# Fitting a minibinder to a zebrafish DnaJ protein

Our target is DnaJ (Hsp40) homolog, subfamily C, member 24, from Danio, and our starting design is a helical minibinder of 92 residues.

Target sequence: MADYNAPQKDWYLILGACPTDDLQVLKQKYQKLVLMFHPDKQRPDVSEEEAEQHLQRFIDIDQAWKILSNEESRNEYNLQLRACELKQSWPVDAHITLDDMNWDYETECYSYTCRCGGEFILEKDETQEVETVVCCDSCSLSIEVKKGT

Starting design: SEEEERVERMIVSQMRAARERVRKEYDDPLVDMMFYLFEKLILKVARRKMEEIYRKFSGKERKKAIRKLHKMLGRMIQDIFIMIALAMERLQ

Predicted complex (target, then binder):
């Protein structure tokens, strides 16, 4: 329960399902997708790329079912989703880009001045994501930093 | 020191903001008690870590270590917010 980051895949979306669907509905959606994407149903005349996409869809469908069909793992996944929703609900004071920040060559980080007099610091290794929320080092304000556009 | 005061101000400010956000959804004195206890814990952790940083590092390396501590503390506070919010949802 210590991992509040977004899960790597949206298992409900992969099954075409809703978090409110009961197990019977989930099973029906899973079974329908298995029939559609099972390797035995793959046409032999498709390209290598199309065959790989079909296999990947089947693997994802099977993985989604493994997570969502077990009550314990489903509850853990749902808690992870809710935790991510709560994390994303934190209000941000501004939306800026990396270009709006100042680069410090000595400490290898980006900085942006907070209206409280403190700073928002973004480490170099934190710039890999498209969007990052950064908290002030002195108060409760946050900003959202987008990878350049 | 000035940096120690800044870290403690950040903790108090962020914990207060987190508490107010949970109180907005769940008007329950349990929320206040949980945030009070966790705030004391985080302040204690921060003081211990600051003492270690001042003992182990100086100059630029100390500045970098303090920045990493700010990031760690911010994540801890966010995790505490999420944990308390989830706990209150389950109690409702």
């Amino acid at each position: 329960m210590a991992d509040y980051n977004a899960p790597q895949k949206d298992w409900y979306l992969i099954l075409g399902a809703c978090p409110t669907d009961d197990l019977q509905v989930l099973k029906q959606k899973y079974q329908k997708l298995v029939l559609m994407f099972h390797p035995d149903k793959q046409r032999p005349d498709v390209s290598e790329e199309e065959a790989e996409q079909h296999l990947q869809r089947f693997i994802d469908i099977d993985q989604a079912w493994k997570i969502l069909s077990n009550e314990e793992s489903r509850n853990e996944y749902n808690l992870q989703l809710r935790a991510c929703e709560l994390k994303q609900s934190w209000p941000v004071d501004a939306h800026i880009t990396l270009d709006d920040m100042n680069w410090d060559y000595e400490t290898e980080c980006y900085s942006y001045t907070c209206r409280c007099g403190g700073e928002f610091i973004l480490e170099k290794d934190e710039t890999q994501e498209v969007e990052t929320v950064v908290c002030c080092d002195s108060c409760s304000l946050s900003i959202e930093v987008k990878k350049g556009t | 020191s000035e940096e120690e005061e800044r870290v403690e101000r950040m903790i108090v400010s962020q914990m207060r903001a987190a508490r107010e956000r949970v109180r907005k959804e769940y008007d329950d004195p349990l929320v206040d008690m949980m945030f009070y206890l966790f705030e004391k814990l985080i302040l204690k952790v921060a003081r211990r870590k600051m003492e270690e940083i001042y003992r182990k590092f100086s100059g630029k390396e100390r500045k970098k270590a303090i920045r990493k501590l700010h990031k760690m503390l911010g994540r801890m506070i966010q995790d505490i917010f999420i944990m308390i919010a989830l706990a209150m949802e389950r109690l409702q």

Every structure and effect we discuss comes from a structural model, so treat them as plausible predictions that no experiment has checked.

The binder meets the target with its first and third helices. Along the first, R6, M10, S13 and Q14 follow the target's loop from C136 to S140, while A18 and R21 rest against the target's W90. On the third, R67 and K71 form salt bridges with the target's E123 and E126. Farther along, the binder's Q78 through E89 face a target helix carrying R82, A83, L86 and K87, with the target's Y4 alongside.

Each step alters the current lead, meaning the best design so far, and is judged against it.

## Around the target's helix and W90

We begin with V45L+Y54N+Q78N+E89M, which leaves predicted affinity about where it was. Binder positions 45 and 54 have no lasting contact with the target, and N78 touches the target's K87 just as glutamine did. At 89, the binder gives up a salt bridge to the target's R82, and methionine spreads over L79, R82, A83 and L86 instead. Nonpolar contact may be compensating for the lost charge pair, but four simultaneous swaps cannot establish that. We keep the starting design.

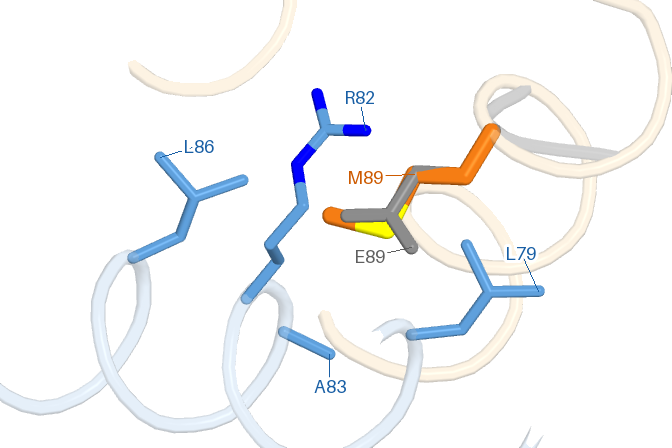
E89M beside the target's L79, R82, A83 and L86, with the old binder laid onto the new pose, the old side chain in gray, the new one in orange and target residues in blue. The close-ups each come from a single predicted structure, whose polar contacts are dashed; the description keeps to bonds found in a majority of the models.

Next, R21Q+K64F+F81Q+A85G is predicted to destabilize the complex. Glutamine at 21 still hydrogen bonds to the target's S89 but no longer lies against W90. Position 64 loses the target's T107, Q81 keeps W90 but loses the target's L86, and G85 hardly reaches that leucine. Thinner coverage of this greasy surface is a reasonable explanation, though no single swap can take the blame.

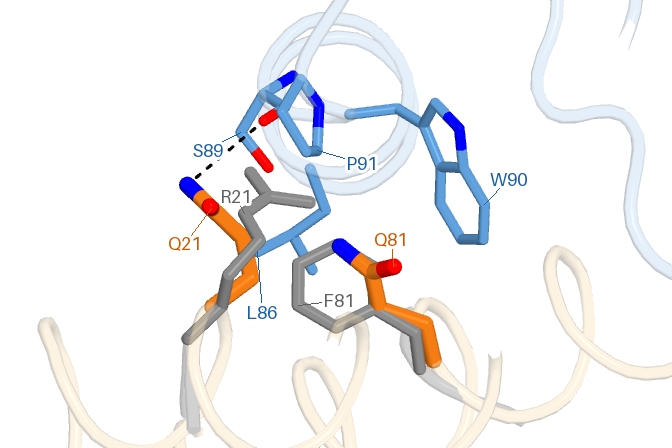
R21Q and F81Q with the target's L86, S89, W90 and P91.

I82M, on its own, also comes out behind in the prediction. The binder's isoleucine sits among the target's Y4, A83 and K87. Methionine keeps the first two and trades K87 for the target's L86, while the binder's R21 loses touch with W90 and P91. Perhaps a longer, more flexible chain seats the helix less well than a compact, branched one.

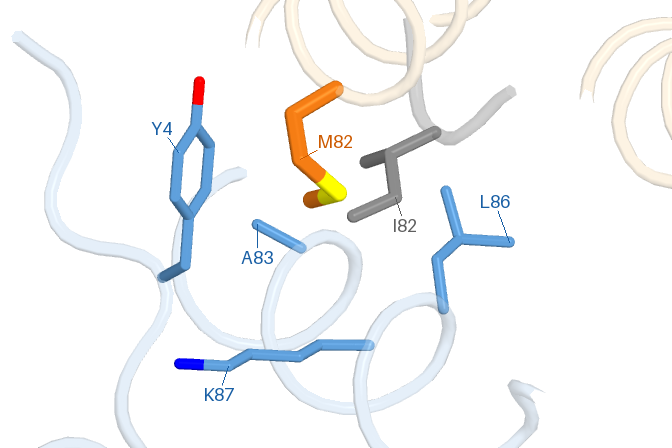
I82M among the target's Y4, A83, L86 and K87.

With A17L, on the first helix, the prediction is essentially level. Alanine only grazes the target's S140, whereas leucine reaches W90, P91 and S140. However, the binder's R21 comes off W90, so the new contact may simply replace an old one. The swap is not kept.

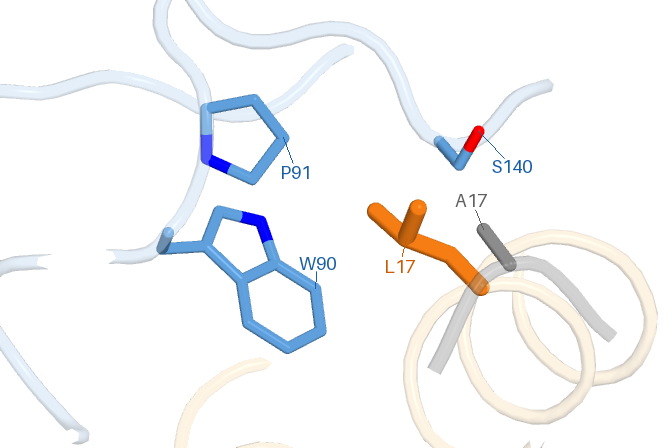
A17L near the target's W90, P91 and S140.

Back on the third helix, I82V makes no appreciable difference to predicted affinity. Valine lets go of the target's Y4 but touches A83, L86 and K87. Like isoleucine, it is nonpolar and branches close to the backbone, which may be what this spot needs.

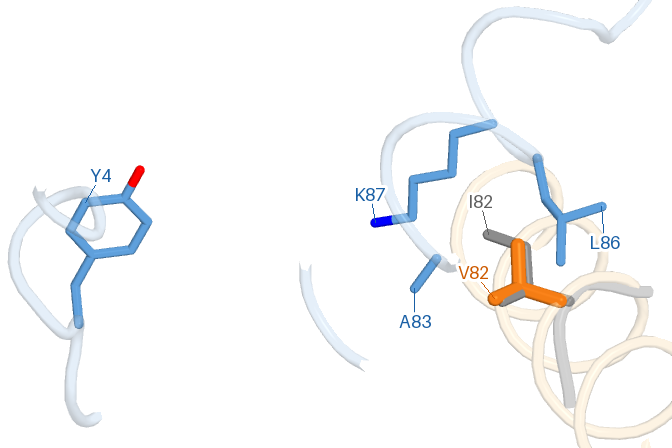
I82V with the target's Y4, A83, L86 and K87.

I82R brings a large predicted loss. The model cannot place this binder with any certainty, so we have no new contacts to interpret. We can only infer that a long, charged side chain fits badly where isoleucine covered nonpolar surface, next to the target's positive K87. The starting design remains the current lead.

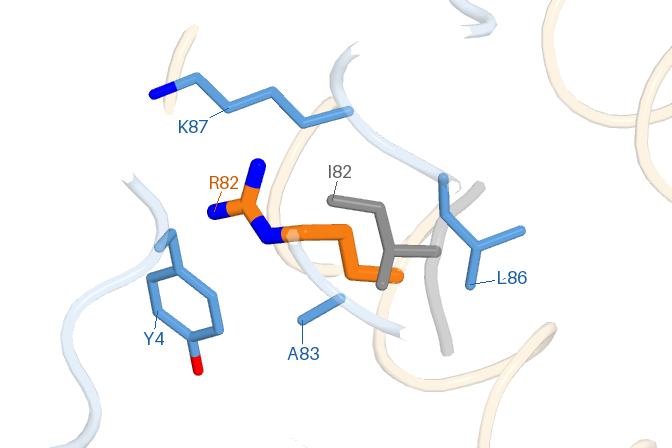
I82R and the target's Y4, A83, L86 and K87.

## The cysteine-rich loop and the binder's outer positions

Q14R is predicted to stabilize the complex. Glutamine hydrogen bonds to the target's backbone at C136 and C139. Arginine reaches farther, lying along C135 and S140 and bonding to the backbone of S140 and L141, and to S142. The binder's H70 also gains contact with C135 and C136. Arginine's long stem and multiple hydrogen bond donors seem well matched to this loop, and because the swap comes alone, we can credit it. This is now the current lead.

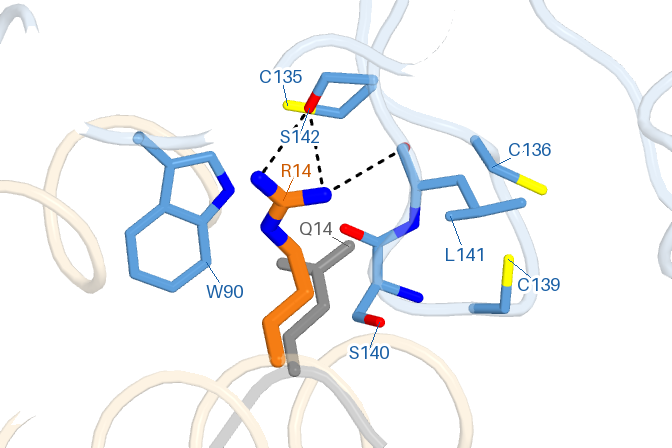
Q14R with the target's W90, C135, C136 and C139 through S142.

For R6K, there is neither a predicted gain nor a predicted loss. The binder's arginine leans against the target's D137 and S138, while lysine forms a salt bridge with D137. An exposed charge pair competes with water, which may be why it adds so little. R6 stays.

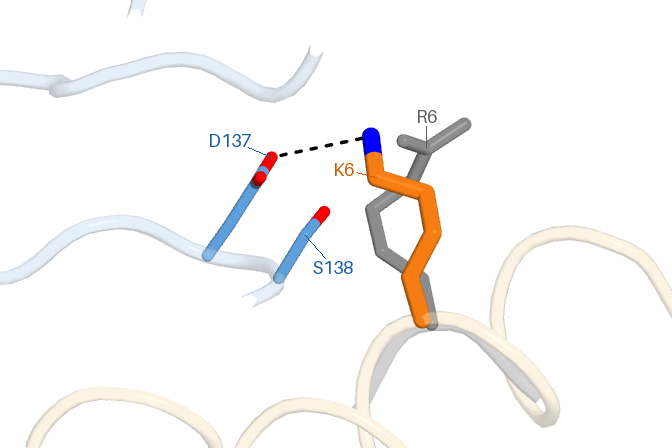
R6K beside the target's D137 and S138.

The combination Y26F+H70N+G74P+F81Y comes out ahead in the prediction. Binder position 26 has no persistent target contact either way. N70 gives up histidine's contacts with the target's C135 and C136 and only brushes D137, while P74 now meets C135, where glycine had no stable contact. Y81 keeps an aromatic ring against the target's L86 and W90. Proline usually strains a helix, but here it may supply a small, snug nonpolar surface. We cannot divide the credit, and all four swaps enter the current lead.

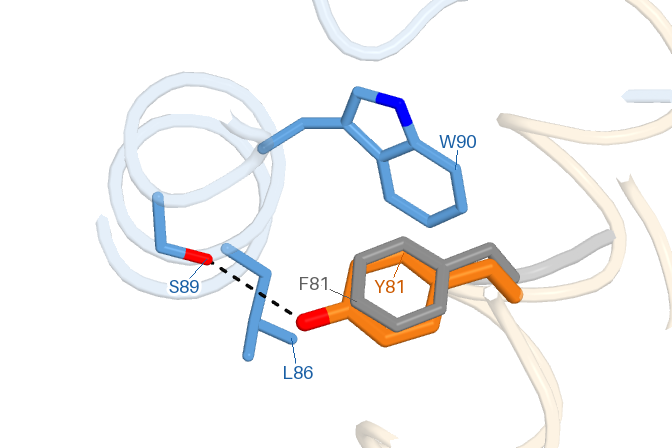
F81Y against the target's L86, S89 and W90.

Y54R leaves the predicted stability of the complex practically unchanged. Neither side chain at this position, on the binder's second helix, holds any contact with the target, so the result is unsurprising. We keep the tyrosine.

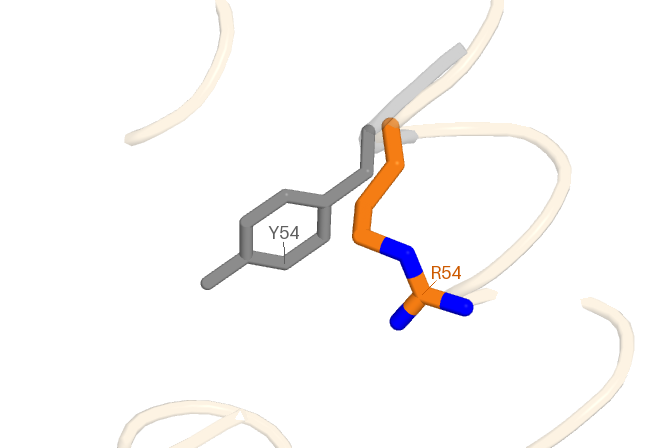
Y54R, with no target residue close enough to be drawn.

With P74K, predicted affinity is lower. Lysine keeps the contact with the target's C135 and even adds hydrogen bonds to the backbone of C135 and C136. Elsewhere, though, the binder's R14 loses its bonds to L141 and S142, and the salt bridge to the target's E123 passes from R67 to K71. The longer side chain may be disturbing a better arrangement around it, so we have to judge new bonds together with those they displace. Proline stays.

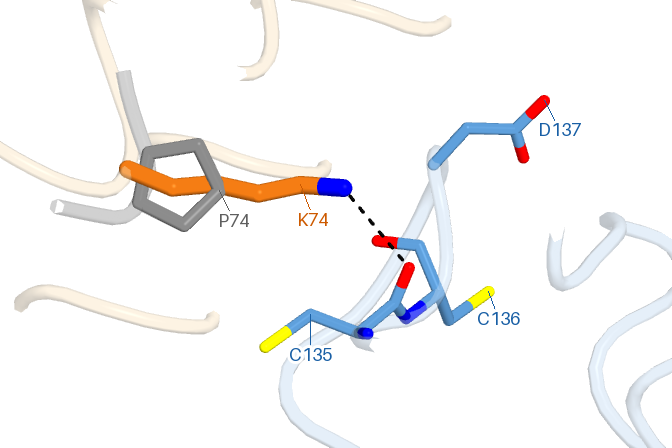
P74K beside the target's C135, C136 and D137.

The R14F+A18H variant is expected to be a weaker binder. Phenylalanine touches the target's W90, C135, C139 and S140, but its ring cannot make arginine's hydrogen bonds. H18 rests on W90 as alanine did, and the binder's Y81 loses that tryptophan. Either missing polar bonds or crowding around W90 could account for the loss, and we take neither swap.

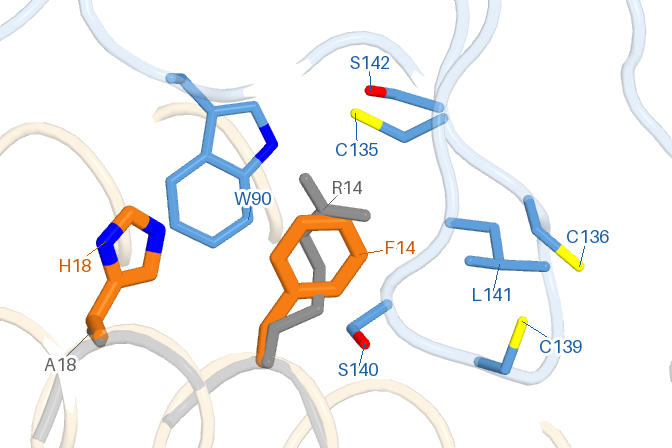
R14F and A18H with the target's W90, C135, C136 and C139 through S142.

F38M is neutral in the prediction. This is another position on the binder's second helix, and neither phenylalanine nor methionine engages the target consistently. The current lead is unchanged.

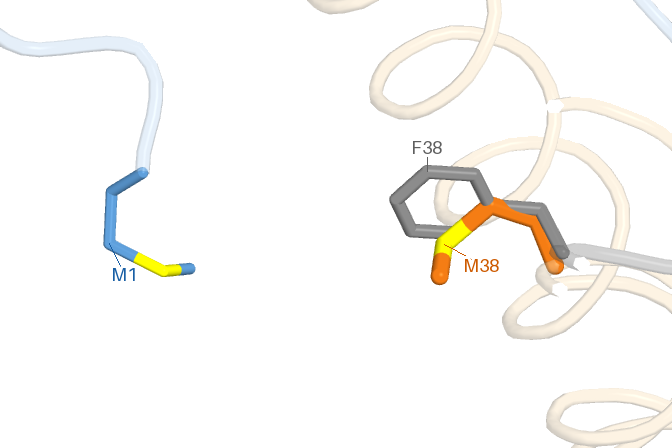
F38M with the target's M1.

## Along the binder's third helix

K71I gives a predicted loss. The binder's lysine hydrogen bonds to the backbone of the target's I121 and forms a salt bridge with E126. Isoleucine can do neither and scarcely reaches E126. This acidic patch appears to want a long, positively charged partner, so K71 is retained.

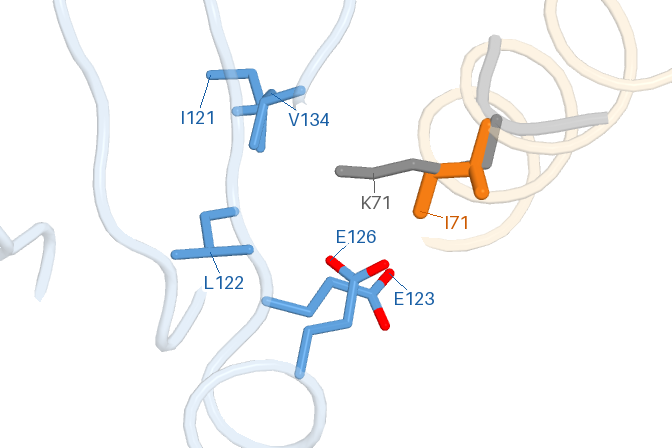
K71I near the target's I121, L122, E123, E126 and V134.

F57Y+Q78M raises predicted affinity. Position 57, in a binder loop, has no sustained target contact before or after. At 78, glutamine touches the target's K87, while methionine touches both K87 and W90. A flexible nonpolar chain suits the lysine's hydrocarbon stem and the tryptophan's ring, making it the likelier contributor, although it is not tested alone. Both swaps are carried forward.

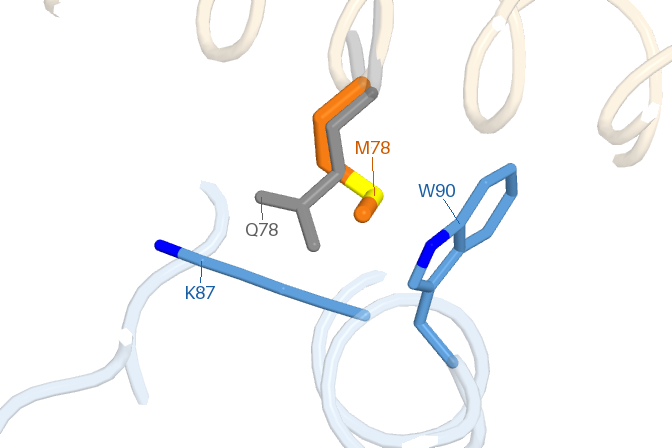
Q78M with the target's K87 and W90.

## The interface as a whole

The best design overall carries Q14R+Y26F+F57Y+H70N+G74P+Q78M+F81Y. It shows a large predicted gain over the start, and the model is confident of its interface.

Final design: SEEEERVERMIVSRMRAARERVRKEFDDPLVDMMFYLFEKLILKVARRKMEEIYRKYSGKERKKAIRKLNKMLPRMIMDIYIMIALAMERLQ

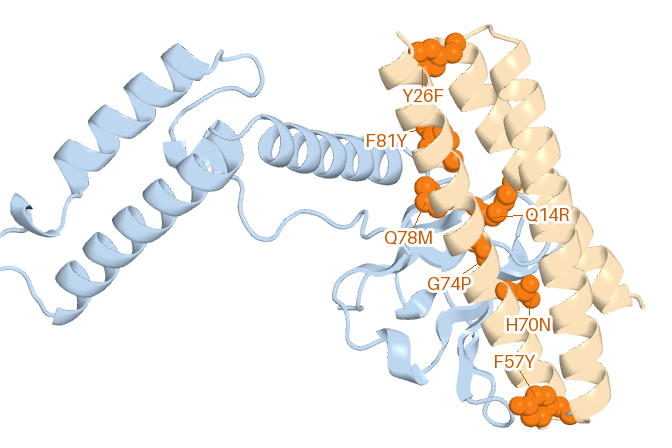
The whole final complex, with the target in pale blue, the binder in pale orange and the side chains that differ from the start as orange spheres.

So what does this target want? Around its L86, K87 and W90, the predictions favor nonpolar coverage: a compact, branched isoleucine or valine at binder position 82 and, on the evidence of combined swaps, methionine at 78 and an aromatic ring at 81. The binder's A17, A18 and R21 complete the surroundings of W90.

At the target's cysteine-rich loop, the predictions favor arginine at binder position 14, bonding to the backbone and S142, with proline rather than lysine at 74. At the target's E123 and E126, the favored design keeps positive partners, R67 and K71.

The predictions argue against methionine and especially arginine at binder position 82, and against losing the lysine at 71. Less decisively, they discourage phenylalanine at 14 paired with histidine at 18, and thinning the contacts at 21, 64, 81 and 85 together. The swaps tried at 6, 38 and 54 make little predicted difference.